# Nanobody mutations against a DUF2188 domain-containing protein

The target is a DUF2188 domain-containing protein from Candidatus Competibacteraceae bacterium.

Target sequence: MKTFEQQYPNLTAWIRMYDGWIAIGRDEMSHSLVRVLSPGGLVWESRKTYKSIDDALADADRAVAAEVATY

Starting nanobody, numbered sequentially along the chain: QVQLVETGGGLVQAGGSLRLSCVASGGTSNILTVGWFRQAPGKERDFVAGISWRNGGTYYQDSVKGRFTISRDNAKNTVYLQMNSLKPEDTAVYYCKANRWDEDDESAVLIVWGRGTLVTVSS

Modelled complex:
């Protein structure tokens, strides 16, 4: 069994190293299943319909990798 | 291909004002967020201000809140940073950054940085 950190290393770094966070489930302002956020606002949000939250988190993990690669 | 060009940097005395512009070209649909970042000599690049394309929400680093205002002009594909009450501590290269979603891959994000504009605030 993999831990969250093993399965989503870029999301883990986002939270621990880059002052970021992740929102799961809709809120007052958005219906997206997953959002990747920073103090400067939205970095990425899910746009697909997903059969599992794991699939959405995998896409979020790739989006964080793309984001931090530009730093 | 999207490009971002910052203008409006320069030398200004403490207490003065500048307005930075970030002009986007080459296809500006699908923007999620545009932000301003700055890098002082010997320091890491820091977030300054951001604006969400969906709802117009604005975000500010605490140290600039009340002094800086981010805004956009959709007709000109331009994001502005109005900087008032400038301090020597605001001296840095200011970068514009855009996060966009990919038209061909709904799961992807595309990130573009501008080349930067220097702001120098003298005492």
């Amino acid at each position: 069994m993999k831990t969250f950190e093993q399965q989503y290393p870029n999301l883990t770094a986002w939270i621990r190293m880059y002052d970021g966070w992740i929102a799961i489930g809709r809120d007052e302002m958005s219906h997206s299943l997953v959002r990747v956020l920073s103090p400067g606002g939205l970095v990425w949000e899910s746009r697909k319909t997903y059969k599992s939250i794991d699939d959405a988190l995998a896409d979020a993990d790739r989006a964080v990798a793309a984001e931090v690669a530009t730093y | 291909q999207v490009q971002l060009v910052e203008t409006g940097g320069g030398l200004v005395q403490a207490g003065g004002s500048l307005r930075l512009s970030c002009v986007a070209s080459g296809g500006t649909s699908n923007i999620l967020t545009v932000g301003w970042f700055r890098q002082a000599p010997g320091k890491e690049r820091d977030f300054v201000a951001g604006i969400s394309w969906r709802n117009g929400g604005t975000y500010y680093q605490d140290s600039v809140k009340g002094r800086f205002t981010i805004s956009r002009d959709n007709a000109k594909n331009t994001v502005y940073l109005q900087m008032n009450s400038l301090k020597p501590e605001d001296t840095a290269v200011y970068y514009c950054k855009a996060n966009r979603w990919d038209e061909d891959d709904e799961s992807a994000v595309l990130i573009v940085w501008g080349r930067g504009t220097l702001v120098t605030v003298s005492s």

All structures and binding effects described here are computed predictions, not measurements.

## Round 1: W101R, D102S, E106D

With W101R, D102S and E106D, predicted binding deteriorates sharply versus the starting design. Originally, binder Trp101 rests on target Arg47 and binder Glu106 on target Lys48; the variant has no reliable pose. Repulsion between the two arginines may contribute, but no mutation is isolated.

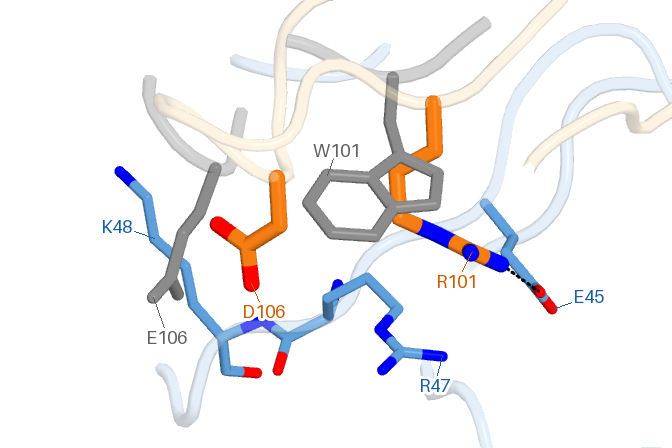
W101R and E106D near target Glu45, Arg47 and Lys48, with old side chains gray, new ones orange and target residues blue. These views use one predicted model apiece and draw its polar contacts as dashes; the text counts only contacts that most of the models share.

## Round 2: D102L, S107N

Predicted binding after D102L and S107N is far worse than that of the starting design. Beforehand, binder Asp102 grazes target Arg47, while binder Ser107 contacts target Trp44 and Asp59. The variant cannot be placed confidently, leaving the cause unresolved.

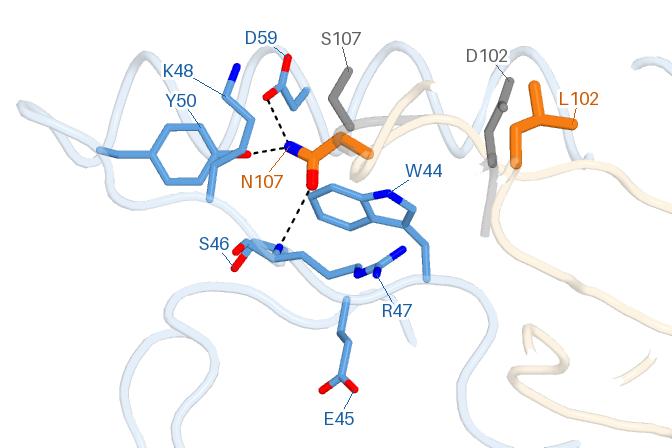
S107N and D102L with target Trp44, Arg47 and Asp59.

## Round 3: L32F, T33N, S107N

For L32F, T33N and S107N, modelled binding improves greatly, making this the running best. Binder Phe32 packs against target Leu42 and Val43, which leucine only brushed. The hydrogen bond from binder position 33 moves from the target's Leu42 backbone to that of Gly40.

Binder Asn107 keeps its backbone bond to target Trp44 and adds hydrogen bonds to Tyr50, Asp59 and the Arg47 backbone, plausibly because an amide reaches farther than a hydroxyl. Credit cannot be apportioned, and round 2 shows that S107N does not guarantee a gain.

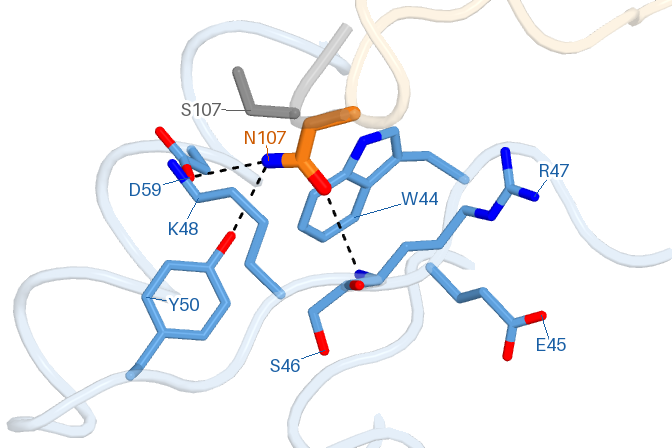
S107N among target Trp44, Arg47, Tyr50 and Asp59.

## Round 4: G50P

With G50P, computed binding deteriorates versus the running best, so glycine stays. Binder Pro50 lies against target Gly40 and Gly41, but binder Tyr59 loses those same contacts. The proline ring appears to displace a more useful aromatic partner.

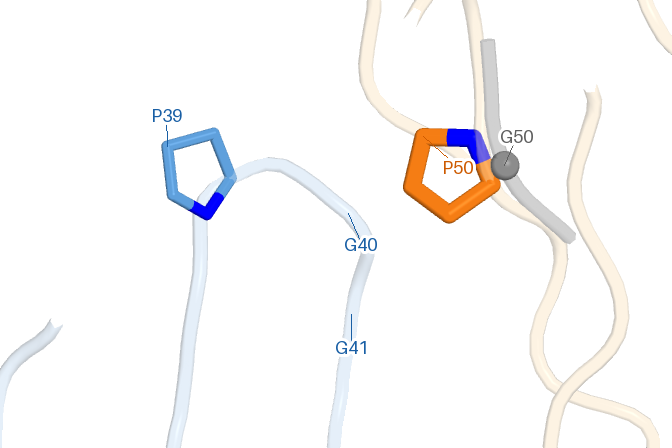
G50P beside target Pro39, Gly40 and Gly41.

## Round 5: F32M

Predicted binding after F32M is far worse than that of the running best, and the mutation is dropped. No dependable pose emerges. A flexible methionine may be a poor substitute for the rigid ring covering target Leu42 and Val43.

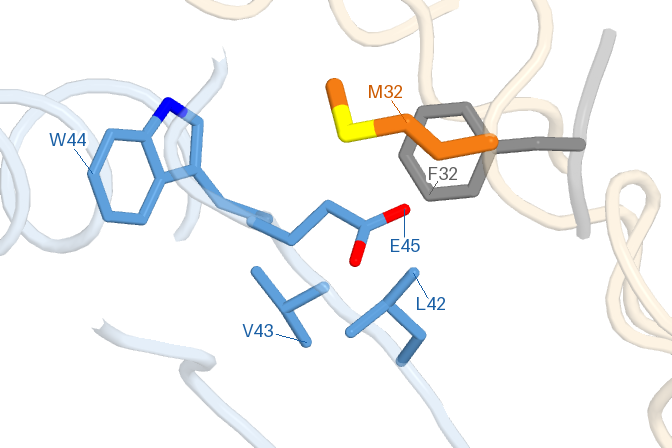
F32M beside target Leu42, Val43 and Trp44.

## Round 6: S52D

For S52D, predicted binding improves, and the mutation is carried forward. Binder Ser52 has no consistent target contact, and Asp52 only skims target Leu42, so the contacts do not explain the gain.

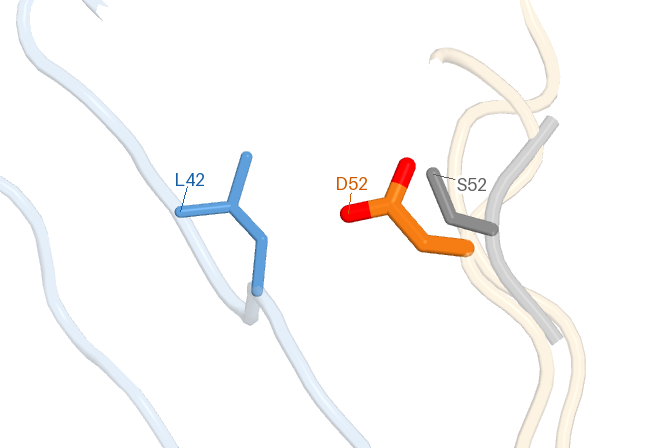
S52D near target Leu42.

## Round 7: Y59T, N107M

With Y59T and N107M, modelled binding deteriorates versus the running best; neither is kept. Binder Thr59 trades packing across target Pro39 to Gly41 for a hydrogen bond to the Pro39 backbone. Binder Met107 packs broadly but gives up the hydrogen bonds to target Arg47, Tyr50 and Asp59. Either exchange could account for the decline.

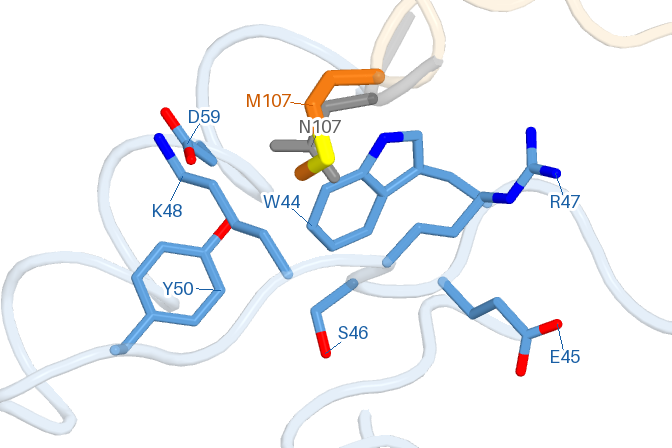
N107M among target Trp44, Arg47, Tyr50 and Asp59.

## Round 8: W101E, V109F, I111Y

Predicted binding after W101E, V109F and I111Y is far worse than that of the running best, which stands. Previously, binder Trp101 and Val109 contact target Trp44, and binder Ile111 meets target Glu67 and Thr70. The variant's pose is uncertain; crowding by the new rings and added negative charge near target Glu45 are possible causes.

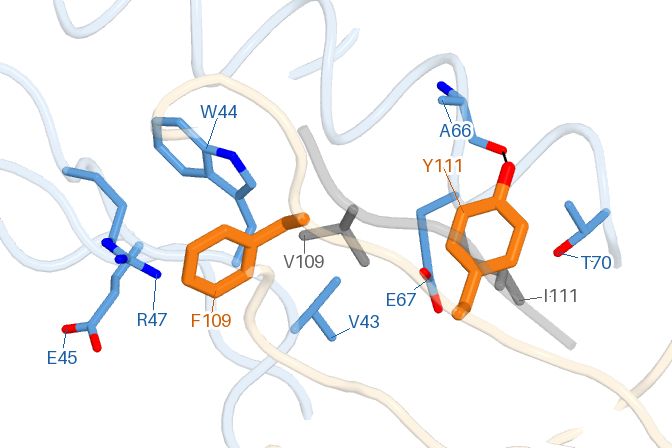
V109F and I111Y with target Trp44, Glu67 and Thr70.

## Round 9: I51S, R100Y

For I51S and R100Y, computed binding improves, giving a new running best. Binder position 51 still only grazes target Gly40, and binder position 100 still lacks a stable contact. However, binder Asn33 and Asp52 gain hydrogen bonds to the backbone of target Leu42, and binder Arg54 now packs against that residue. This suggests an indirect effect through loop positioning.

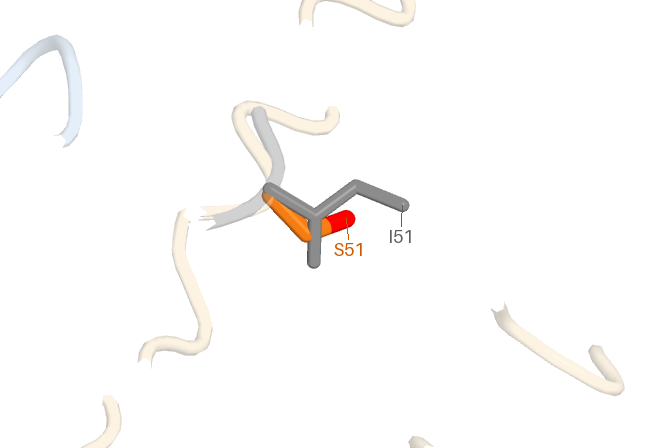
I51S, with no target residue near enough to be drawn.

## Round 10: N33T, D52I

With N33T and D52I, predicted binding deteriorates sharply versus the running best, and both are discarded. Binder Thr33 bonds to the backbone of target Leu42 but no longer to Gly40. Binder Ile52 packs against target Leu42 without aspartate's hydrogen bond, and binder Tyr59 loses target Pro39 and Gly40. A new salt bridge from binder Arg54 to target Glu45 apparently cannot compensate.

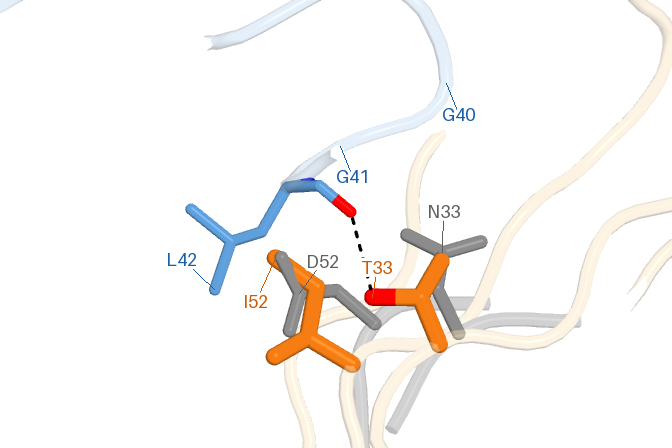
N33T and D52I beside target Gly40, Gly41 and Leu42.

## Round 11: G50F, I111A

Modelled binding after G50F and I111A is far worse than that of the running best, which is retained. No credible pose is found. Phenylalanine may crowd target Gly40, while alanine probably cannot reproduce isoleucine's packing against target Ala66, Glu67 and Thr70.

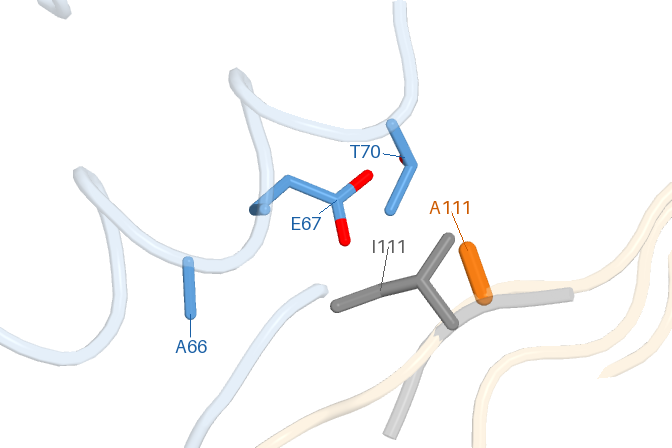
I111A facing target Ala66, Glu67 and Thr70.

## Round 12: F32T, N33Q, N55D

For F32T, N33Q and N55D, predicted binding suffers heavily, and none is adopted. The set removes the ring on target Leu42 and Val43, lengthens the amide that bonds to the target backbone, and adds charge near target Met29. With no reliable pose, the cause remains open.

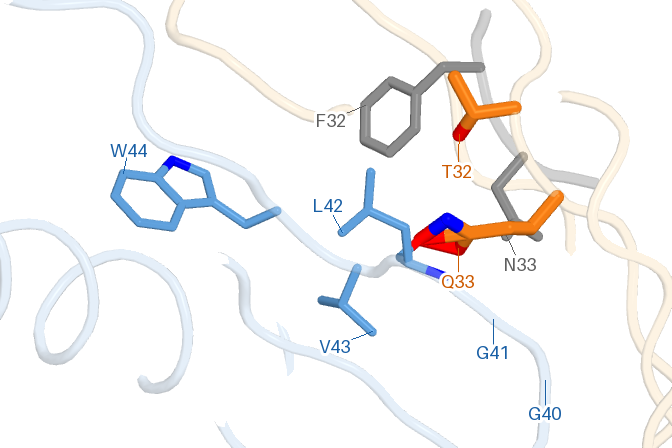
N33Q and F32T along target Gly40 to Trp44.

## Round 13: S51N, R54T

With S51N and R54T, computed binding holds steady versus the running best, which remains unchanged. Binder Asn51 grazes target Gly40 as serine does, and binder Thr54 preserves the packing on target Leu42. Arginine's charge therefore seems dispensable here.

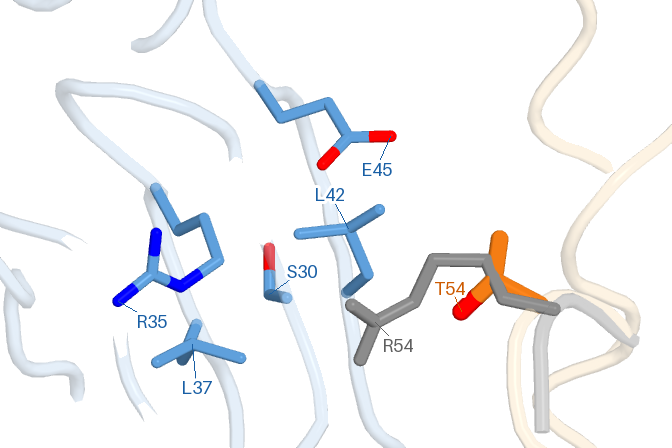
R54T near target Ser30, Leu42 and Glu45.

## Round 14: F32L

Predicted binding after F32L is far worse than that of the running best, so phenylalanine stays. Binder Leu32 packs against target Leu42 but not Val43. Binder Asp52 also loses its bond to the target backbone, although binder Arg54 gains a salt bridge to target Glu45. This isolated reversion suggests that the broad ring both spans the hydrophobic patch and supports neighbouring contacts.

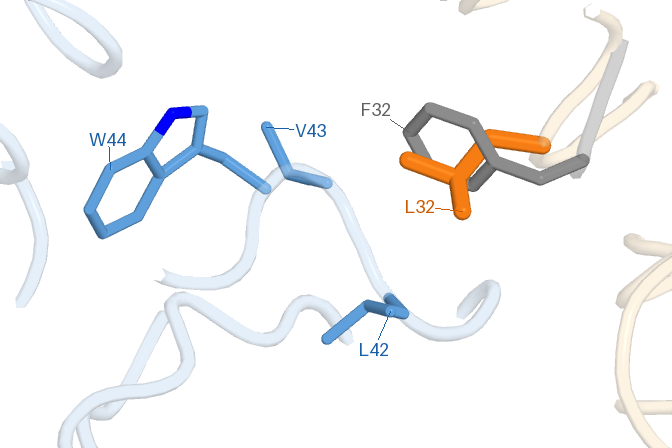
F32L beside target Leu42, Val43 and Trp44.

## Round 15: G50N, D52R, V109D

For G50N, D52R and V109D, modelled binding suffers severely, and the set is rejected. The variant has no trustworthy placement. Added bulk by target Gly40, a reversed charge by target Leu42 and a carboxylate replacing valine against target Trp44 could each contribute.

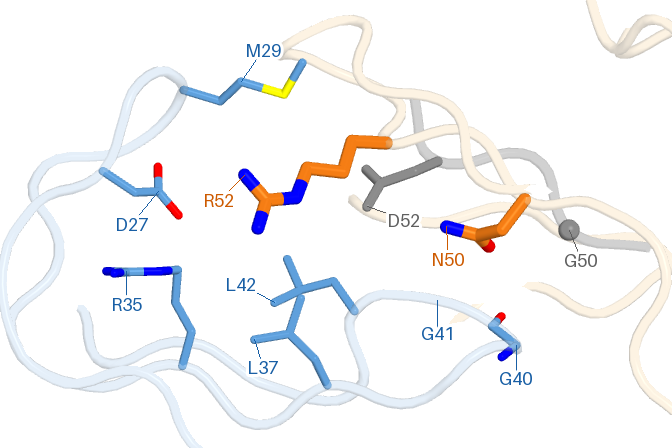
D52R and G50N near target Arg35, Gly40 and Leu42.

## Round 16: N33I, D52I, W101R

With N33I, D52I and W101R, predicted binding deteriorates sharply versus the running best, which stands. The pose is unresolved. Isoleucine side chains cannot hydrogen-bond to the target backbone at Gly40 and Leu42, and arginine may be unwelcome beside target Arg47.

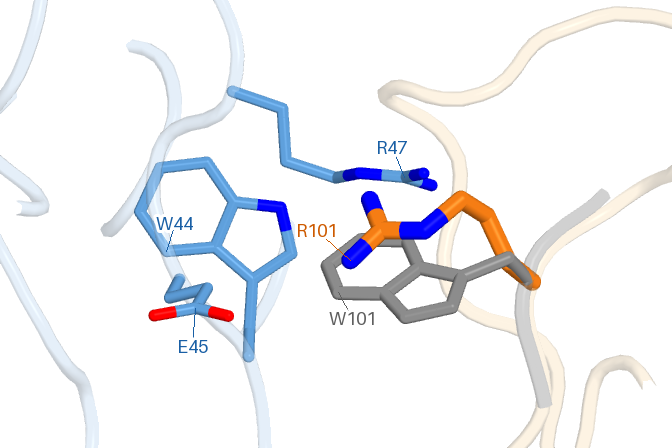
W101R laid onto the earlier design's pose, with target Trp44, Glu45 and Arg47.

## Round 17: Y59H, N107Q, I111E

Computed binding after Y59H, N107Q and I111E is far worse than that of the running best; all are dropped. No convincing pose results. Histidine offers less surface to target Pro39 to Gly41, glutamine may overreach target Tyr50 and Asp59, and glutamate may repel target Glu67.

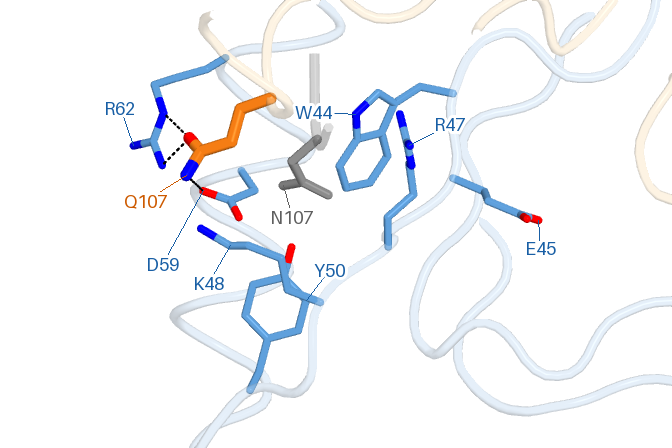
N107Q among target Trp44, Arg47, Tyr50 and Asp59.

## Round 18: Y59F, E106S, V109G

For Y59F, E106S and V109G, predicted binding is essentially unaffected, and the running best is kept. Binder Phe59 still covers target Pro39 to Gly41, and binder Ser106 retains its backbone bond to target Arg47, suggesting that neither tyrosine's hydroxyl nor glutamate's charge is needed. Binder Gly109 scarcely reaches target Trp44, and bonds to the backbone of target Leu42 and Val43 disappear. The contacts do not explain why these losses are tolerated.

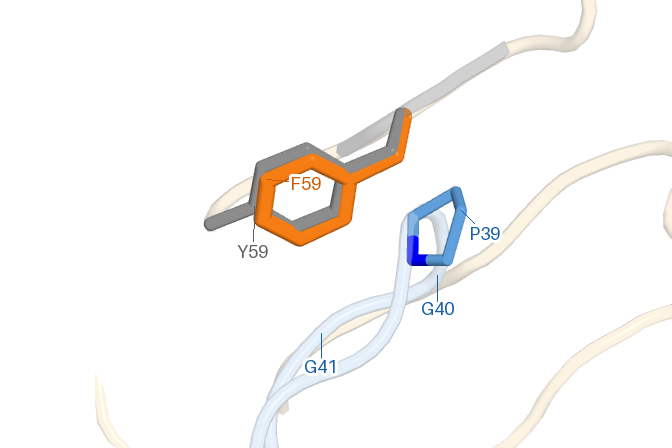
Y59F beside target Pro39, Gly40 and Gly41.

## Final design: L32F, T33N, I51S, S52D, R100Y, S107N

The overall best comes from round 9. Its interface is confidently modelled, and it is predicted to bind far better than the starting nanobody.

Final sequence: QVQLVETGGGLVQAGGSLRLSCVASGGTSNIFNVGWFRQAPGKERDFVAGSDWRNGGTYYQDSVKGRFTISRDNAKNTVYLQMNSLKPEDTAVYYCKANYWDEDDENAVLIVWGRGTLVTVSS

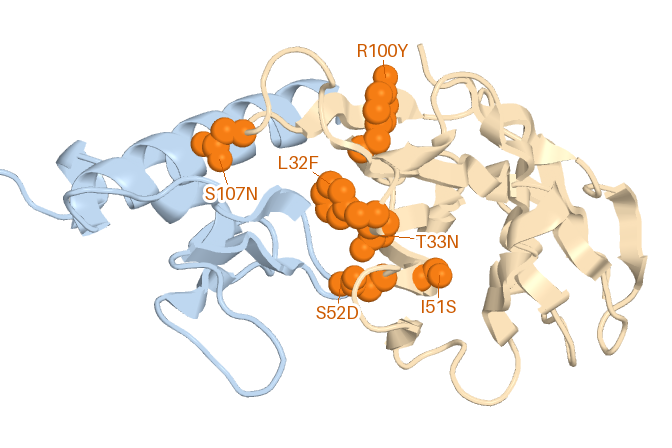
The final complex, with the target pale blue, the binder pale orange and side chains that differ from the start as orange spheres.

## What the predictions favor

At target Leu42 and Val43, the predictions favor an aromatic ring at binder position 32: both leucine and methionine fare far worse than phenylalanine as single mutations. The exposed target backbone from Gly40 to Leu42 appears to suit short polar partners, binder Asn33 and Asp52. The target's Pro39 to Gly41 loop is best served by a ring at binder position 59, with glycine at 50 leaving room.

In the binder's CDR3 loop, Trp101 covers target Trp44, Glu45 and Arg47, while binder Asn107 supplies an amide for target Tyr50 and Asp59. Binder Lys97 and Asn99 engage target Glu67, and binder Ile111 and framework Trp113 pack along the target's Ala66 to Tyr71 stretch. These roles rest on modelled contacts or combined mutations, and binder positions 97, 99 and 113 are never varied.

Binder positions 51, 54 and 106 tolerate some change, as does 109 in one combination. The predictions argue against enlarging binder position 50, removing the ring at 32 and, less directly, placing hydrophobic side chains at 33, 52 or 107 or charges at 101, 109 or 111.